# Fitting a nanobody to a mixed aromatic and charged surface

A surface that sets aromatic rings beside charged groups poses a chemical problem: a binder must cover the nonpolar patches without burying a charge that has no partner. The target here, a bacterial protein annotated as DNA polymerase subunit beta, presents such a surface, largely on helices.

Target sequence: MSRTFRDLSEEEIKKYREALVKREKERKKAVERRFHKAWDLVRKMSKILHEKYHAKEVIVFGSMIDLSCFNEWSDIDIAIVGIPDDLYFKAVAEILSMSEDFDIDIVDVESCSESLKKVIMEKGIRI

Starting nanobody: QVQLVESGGGLVQPGRSLRLSCAASGYTFRIVIMAWYRQAPGKQRELVASIIIDGIANYADSVKGRFTISRDNGKNTVYLQMNSLKPEDTAVYYCNVNFSDYWGQGTQVTVSS

Predicted complex (target, then binder):
């Protein structure tokens, strides 16, 4: 900023504060809409994974489990249990094709690290 | 074990209102989103409305402007206010948590003259 606060009138400071509050309110609304969009998308993904690809479990983890941890850059993090090996790549390809707005991180629980598996199984939300 | 108990259904004339409620209990997981689905005879269960913890809601096109989903503060209870009911709203209504595969018995809504 090329101008210091010491040069602002009380009216200018009030307008500046009101603009900041409005911008933050709109940012929070946009994050909430993105969060809801992410959940609606994983609902659709889970239906496909269960019904077409025979997944035994689909688990949401990461920042999607808590709105307070979610932001405009947050990924969709899902973990999968029990898709037959010969269908797994096709399933991942179809799921990745369903979104242009989110990075999607897909984890096969049966082949991930023990530390990640523990987090998924303890904190994850089954859908 | 997770229990979902729906209530508030009934038989009403077209144009009238009903308020459904659902209480969730016995869960060991965080509830992030709550939803109402409905299933008419011979049809698949369909999403009607959903709401995140902080109160943003989405609706199926067929119910927008007529139905309102809400939550009770401090309780895992979800409501569906159904106004201007139509015969095509006739269904068993189910609540849902986290878009999971946990289902209650549902509550019957019948809209008939």
């Amino acid at each position: 900023m090329s101008r210091t606060f010491r040069d602002l009138s009380e009216e200018e400071i009030k307008k500046y504060r009101e603009a900041l509050v409005k911008r933050e309110k709109e940012r929070k609304k946009a994050v909430e809409r993105r969060f809801h969009k992410a959940w609606d998308l994983v609902r659709k993904m889970s239906k496909i994974l269960h019904e077409k690809y025979h997944a035994k479990e689909v688990i949401v983890f990461g920042s999607m489990i808590d709105l307070s941890c979610f932001n405009e850059w947050s990924d969709i993090d899902i973990a999968i249990v029990g898709i037959p090996d010969d269908l797994y790549f096709k399933a991942v390809a179809e799921i990745l094709s369903m979104s242009e707005d989110f990075d999607i991180d897909i984890v096969d629980v049966e082949s991930c690290s023990e530390s990640l598996k523990k987090v998924i199984m303890e904190k994850g939300i089954r859908i | 074990q997770v229990q979902l108990v729906e209530s508030g259904g009934g038989l009403v004339q077209p144009g009238r209102s009903l308020r459904l409620s659902c209480a969730a209990s016995g869960y060991t997981f965080r509830i992030v989103i709550m939803a109402w689905y409905r299933q008419a005879p011979g049809k698949q269960r369909e999403l009607v409305a959903s709401i995140i913890i902080d109160g943003i809601a989405n609706y199926a096109d067929s119910v927008k402007g007529r139905f309102t989903i809400s939550r009770d503060n401090g309780k895992n209870t979800v409501y569906l206010q159904m106004n201007s009911l139509k015969p095509e709203d006739t269904a068993v209504y189910y609540c849902n948590v986290n878009f999971s595969d946990y289902w209650g018995q549902g509550t019957q809504v019948t809209v008939s003259s």

All structures and binding changes come from a model's assessment of each interface, not from measurement. Numbering is sequential along each chain and follows no antibody scheme.

Initially, the nanobody's CDR1 loop forms a salt bridge from Arg30 to target Asp66, while its Val32 and Ile33 rest on target Trp39. CDR2 lies along target Glu32, Arg33, Phe35 and His36, and CDR3 reaches target Trp39, Arg43 and Ile125. Each design is made from, and compared with, the best so far, called the working design. Replaced residues always belong to the nanobody.

## Design 1: Position 52

Histidine goes in place of Ile52, a CDR2 residue that rests against target Phe35 and His36. This is predicted to impair binding severely. The nanobody adopts another pose, with His52 only grazing target Lys123. A flat, polar ring is probably a poor substitute for a branched hydrocarbon against these aromatics.

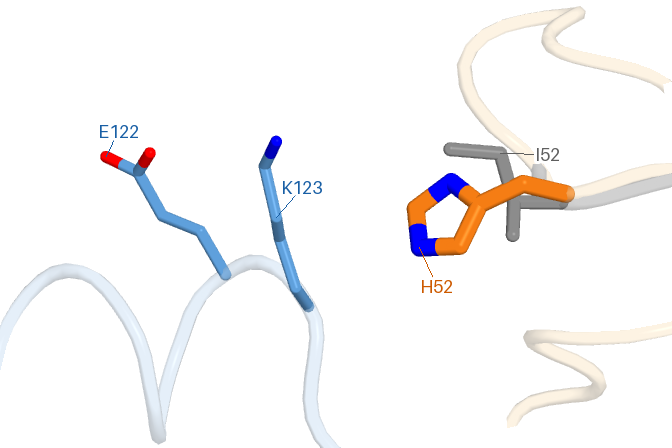
Histidine (orange) in place of Ile52 (gray), with target Glu122 and Lys123 (blue) and the old binder laid onto the new pose. Only one of the repeated predictions is pictured each time, with dashes for its possible hydrogen bonds; the description keeps to bonds found in a majority of the models.

## Design 2: Position 56

Arginine in place of Ile56 alters a CDR2 contact with target Glu32 and Arg33. Predicted affinity decreases sharply. No reliable pose emerges, so repulsion between the long cation and target Arg33 is only a possible explanation.

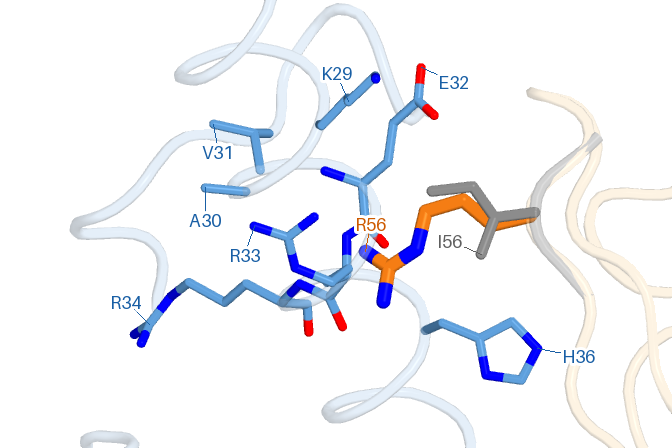
Arginine in place of Ile56, laid onto the earlier pose near target Glu32, Arg33 and His36.

## Design 3: Positions 56 and 99

Tyrosine in place of Ile56, beside target Glu32 and Arg33, is paired with histidine in place of Phe99, which lies against target Trp39 and Arg43 from CDR3. The pair is computed to be highly unfavorable. The model cannot place the nanobody with confidence, and neither replacement can be blamed alone.

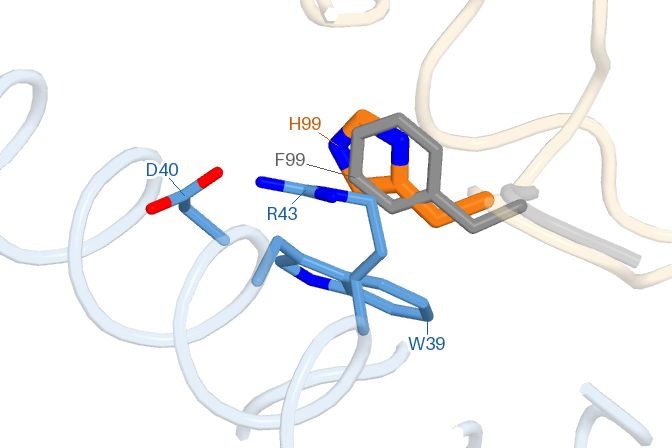
Histidine in place of Phe99, with target Trp39, Asp40 and Arg43.

## Design 4: Positions 52 and 98

This design has serine in place of Ile52, which meets target Phe35 and His36, and phenylalanine in place of Asn98, a CDR3 neighbor of target Ile125. It comes out far behind in the prediction, without a dependable pose. Lost nonpolar surface at 52, added bulk at 98, or both may be responsible.

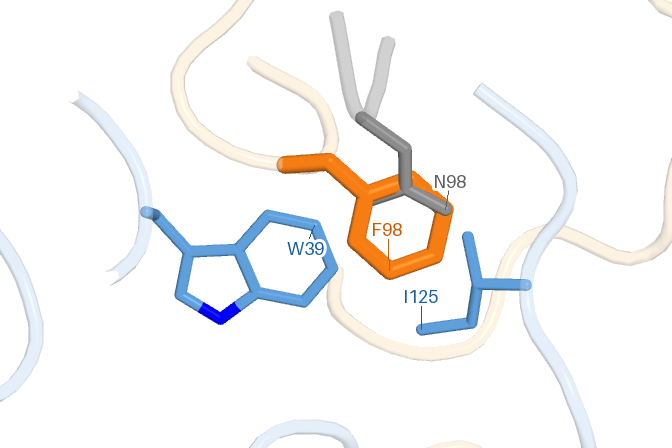
Phenylalanine in place of Asn98, with target Trp39 and Ile125.

## Design 5: Position 50

Leucine in place of Ser50 changes a CDR2 residue that hydrogen-bonds to target His36. The nanobody is predicted to bind more weakly. It docks differently, with Leu50 against target Ile125. Leucine has no hydroxyl and needs more room, which suggests that the original pose suits a small polar group here.

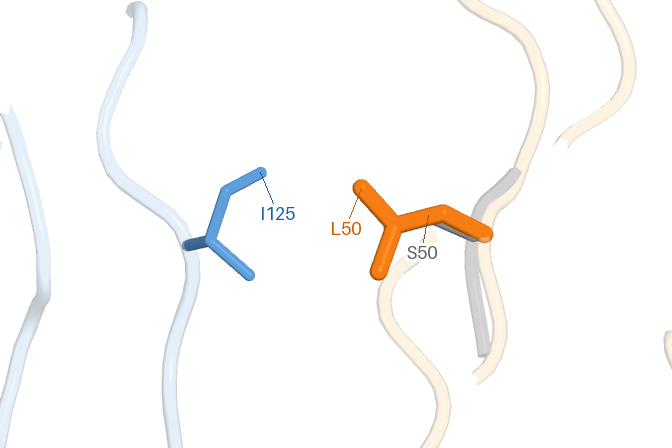
Leucine in place of Ser50, with target Ile125 and the old binder laid onto the new pose.

## Design 6: Position 52

Valine in place of Ile52 trims one carbon from the side chain touching target Phe35 and His36. Predicted affinity decreases steeply. The pose shifts, leaving Val52 brushing target Arg43; nanobody Val32 loses target Ile125, and nanobody Ile56 loses target Glu32. Since valine is also branched and nonpolar, the exact fit of isoleucine appears to matter.

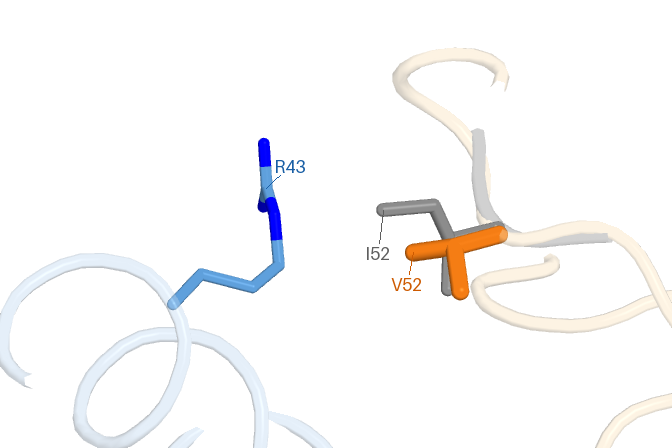
Valine in place of Ile52, with target Arg43 and the old binder laid onto the new pose.

## Design 7: Positions 54 and 99

Asparagine in place of Asp54, a CDR2 residue at the fringe of target Glu32 and Leu67, accompanies proline in place of Phe99, the partner of target Trp39 and Arg43. Together they are predicted to impair binding greatly, and the pose is uncertain. Proline removes an aromatic ring and constrains the backbone, but its effect cannot be separated from asparagine's.

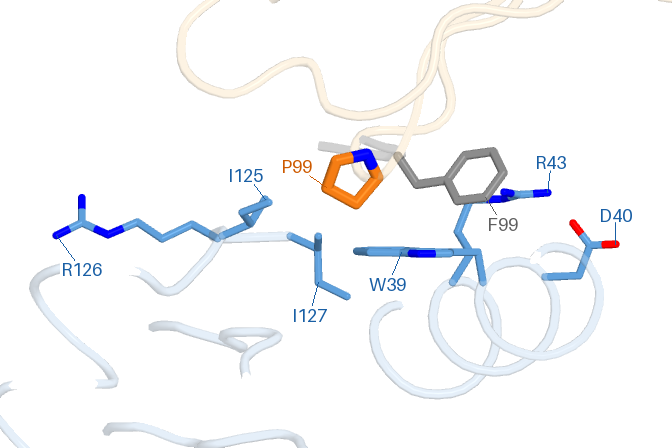
Proline in place of Phe99, with target residues including Trp39, Arg43 and Ile125.

## Design 8: Position 29

Glycine goes in place of Phe29, a CDR1 residue with no persistent target contact. Predicted affinity increases, and this becomes the working design. Gly29 makes no lasting contact either, but the backbone of nanobody Ile56 gains a hydrogen bond to target His36. The effect seems indirect, perhaps through the loops settling differently.

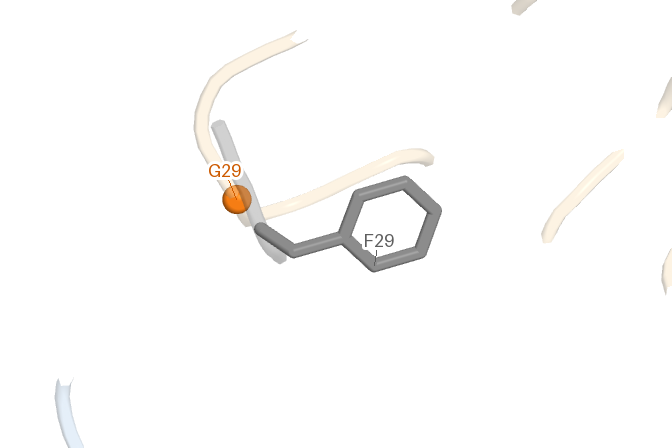
Glycine in place of Phe29, with no target residue close enough to draw.

## Design 9: Position 56

Aspartate is tried in place of Ile56, which now touches target Glu32 and bonds through its backbone to target His36. The replacement is computed to be unfavorable. The backbone bond survives, but the new carboxylate sits close to that of Glu32, where repulsion is likely. Nanobody Ile52 also loses Glu32, and nanobody Asp54 draws away from target Glu32 and Leu67.

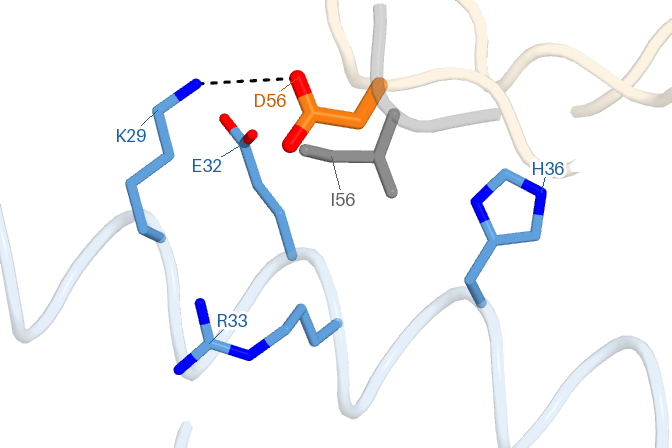
Aspartate in place of Ile56, with target Lys29, Glu32, Arg33 and His36.

## Design 10: Position 28

Serine in place of Thr28 removes a methyl group from a CDR1 residue that stays clear of the target. Predicted affinity is essentially unchanged. Ser28 also stays clear, which probably explains the indifference, and the working design keeps threonine.

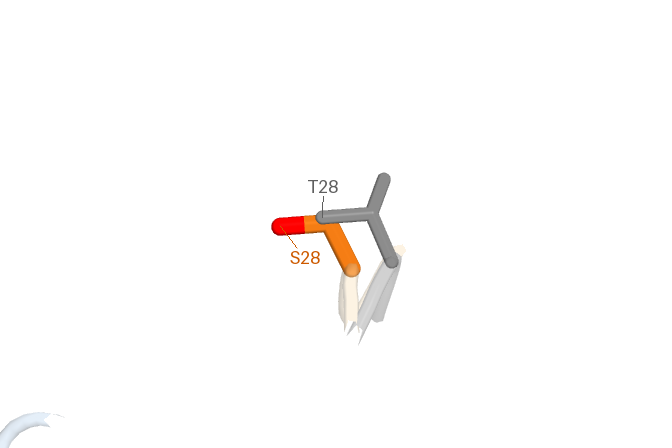
Serine in place of Thr28, with no target residue near enough to show.

## Design 11: Position 53

Leucine in place of Ile53 rearranges a CDR2 side chain that just reaches target Leu67. The two designs come out about level in the prediction. Leu53 has no consistent target contact, suggesting that the light touch contributes little. Isoleucine stays.

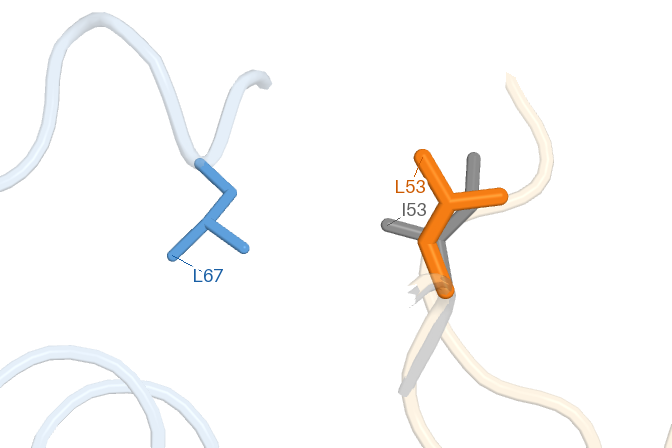
Leucine in place of Ile53, with target Leu67.

## Design 12: Position 53

Tryptophan in place of Ile53 puts a large ring system at the same marginal contact with target Leu67. This design is predicted to bind more weakly. Like leucine, tryptophan finds no stable partner, so contacts do not explain the difference; its bulk may disturb the loop.

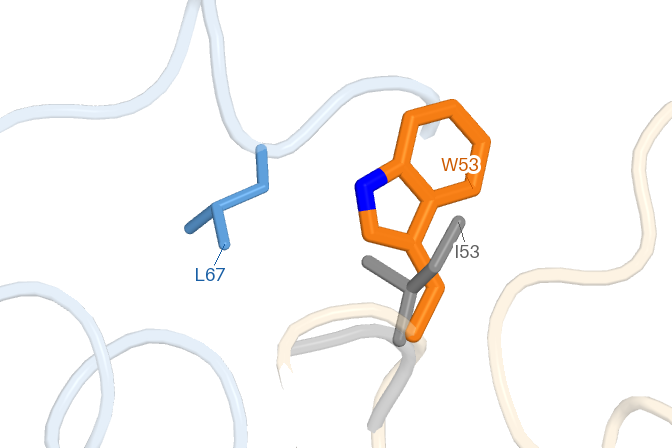
Tryptophan in place of Ile53, with target Leu67.

## Design 13: Positions 32 and 57

Leucine goes in place of Val32, which nestles against target Phe35, Trp39 and Ile65, and glycine in place of Ala57, a CDR2 residue skimming target His36. The combination comes out behind in the prediction. Leu32 keeps Trp39 and Ile65 but trades Phe35 for target Ile125, while Gly57 still skims His36. A poorer fit at 32 or a looser backbone at 57 could be the cause.

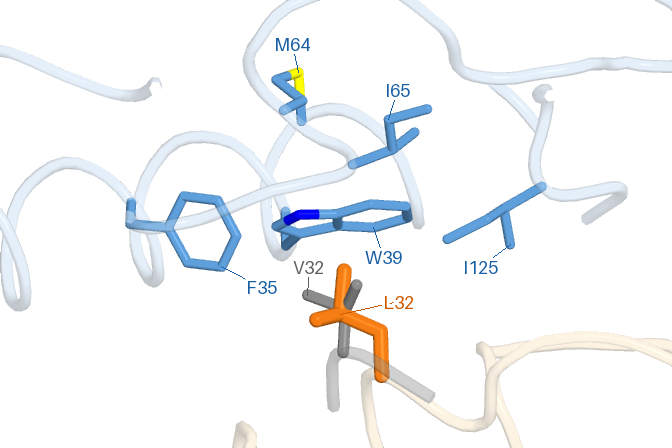
Leucine in place of Val32, with target Phe35, Trp39, Met64, Ile65 and Ile125.

## Design 14: Position 54

Phenylalanine goes in place of Asp54, which in the working design contacts target Leu67 and lies near the like charge of target Glu32. Predicted affinity decreases greatly. Phe54 loses Leu67 and scarcely reaches Glu32. Removing the charge is thus not sufficient, perhaps because a large nonpolar ring fits this polar edge badly.

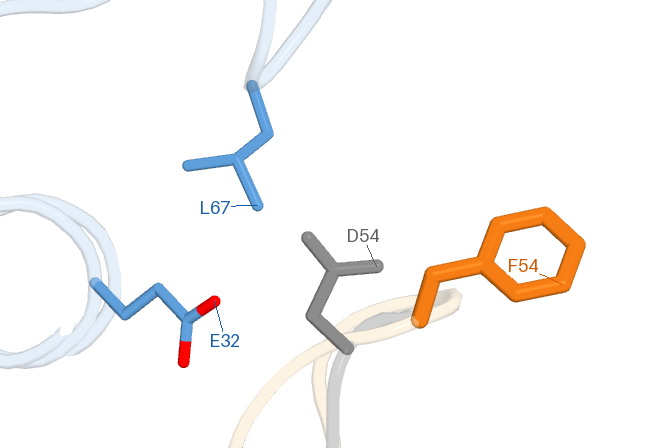
Phenylalanine in place of Asp54, with target Glu32 and Leu67.

## Design 15: Position 99

Tyrosine in place of Phe99 adds a hydroxyl to the ring lying against target Trp39 and Arg43. The replacement is computed to be roughly neutral. Both contacts persist, so the shared ring probably does the work. Phenylalanine is retained.

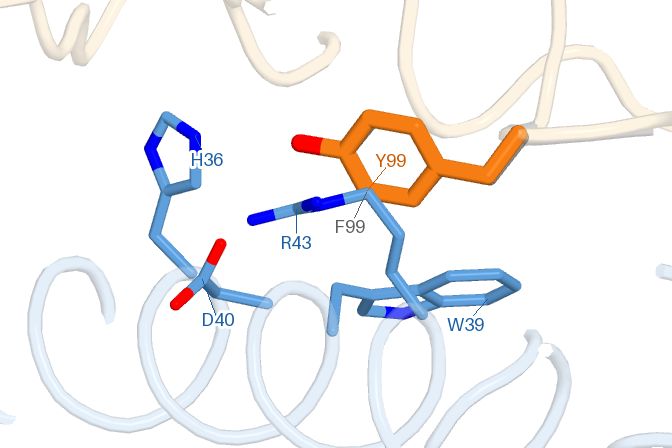
Tyrosine in place of Phe99, with target His36, Trp39, Asp40 and Arg43.

## Design 16: Positions 54 and 55

Serine goes in place of Asp54, beside target Glu32 and Leu67, and aspartate in place of Gly55, a CDR2 residue without a regular partner. The pair is predicted to improve binding, and both enter the working design. Ser54 rests against Glu32 and hydrogen-bonds to it, while Asp55 remains unengaged. Exchanging repulsion for a hydrogen bond is a plausible reason, although neither replacement is tested alone.

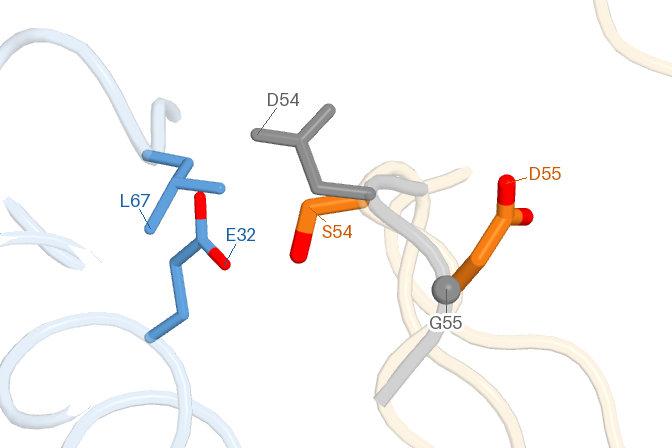
Serine in place of Asp54 and aspartate in place of Gly55, with target Glu32 and Leu67.

## Design 17: Positions 52 and 56

Lysine goes in place of Ile52, now touching target Glu32, Phe35 and His36. With it comes methionine in place of Ile56, which now leans on target Arg33 and retains its backbone bond to His36. This design is predicted to bind far more weakly, and no trustworthy pose is found. The result fits the earlier sensitivity at 52, though methionine may contribute.

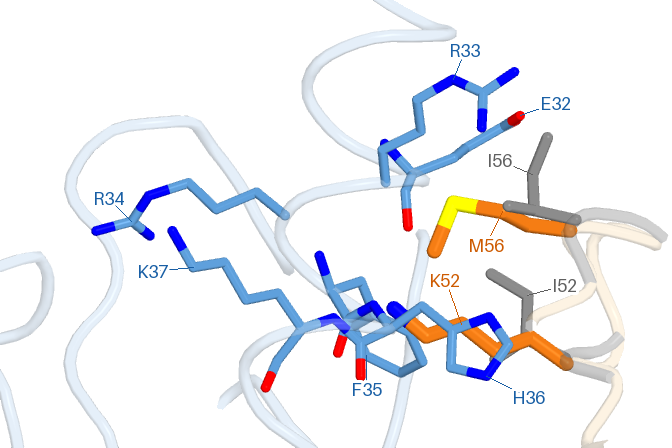
Lysine in place of Ile52 and methionine in place of Ile56, laid onto the earlier pose near target Glu32, Arg33, Phe35 and His36.

## Design 18: Position 56

Aspartate is again put in place of Ile56, this time with Ser54 and Asp55 present and the isoleucine lying against target Arg33 and backbone-bonded to target His36. Predicted affinity increases, and the replacement is kept. Asp56 preserves both contacts and adds a second hydrogen bond to His36.

In design 9, the same replacement approached target Glu32 and was computed to be unfavorable. The intervening replacements appear to have repositioned the loop, giving the carboxylate a positive neighbor instead of a negative one.

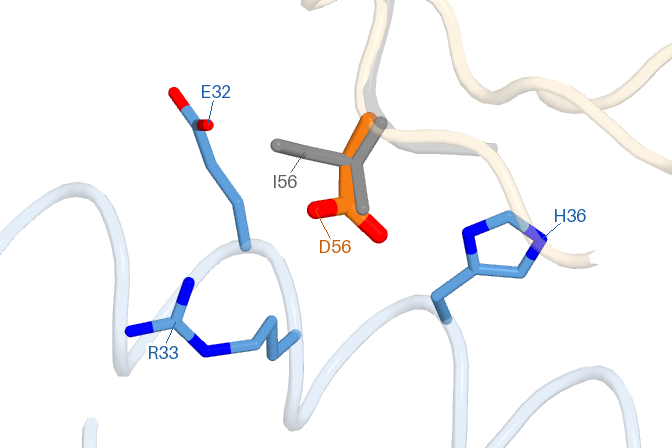
Aspartate in place of Ile56, with target Glu32, Arg33 and His36.

## What the target wants

Design 18 is the best overall, combining Gly29, Ser54, Asp55 and Asp56. It has a confidently modelled interface and is predicted to bind far more tightly than the starting nanobody.

Final sequence: QVQLVESGGGLVQPGRSLRLSCAASGYTGRIVIMAWYRQAPGKQRELVASIIISDDANYADSVKGRFTISRDNGKNTVYLQMNSLKPEDTAVYYCNVNFSDYWGQGTQVTVSS

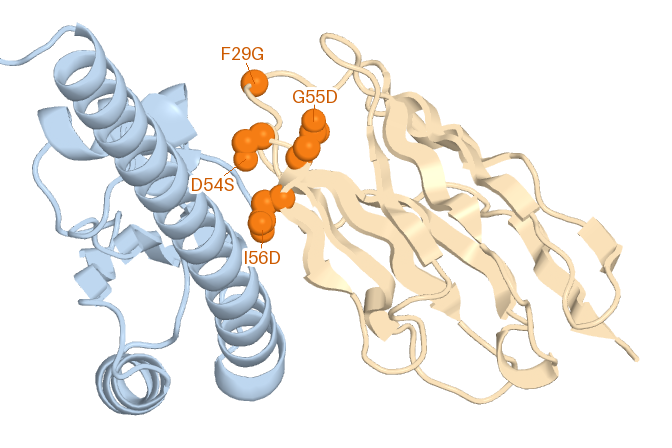
The final complex, with the target pale blue, the nanobody pale orange and the side chains that differ from the start as orange spheres.

The predictions favor a closely fitted nonpolar center. Nanobody Ile52 covers target Phe35 and His36, Val32 and Ile33 meet target Trp39, and phenylalanine or tyrosine at 99 spans target Trp39 and Arg43. The nanobody's Arg30 salt bridge to target Asp66 and its framework Leu47 contact with target Arg43 are present but untested.

Around this center, the predictions favor short polar side chains on the nanobody: Ser50 bonding to target His36, Ser54 bonding to target Glu32, and Asp56 between target Arg33 and His36, provided Ser54 and Asp55 accompany it. They also prefer glycine to phenylalanine at 29, away from the interface. They disfavor even a small trim of Ile52, bulky side chains at 50, 53 and 54, arginine at 56, and a carboxylate directed toward target Glu32.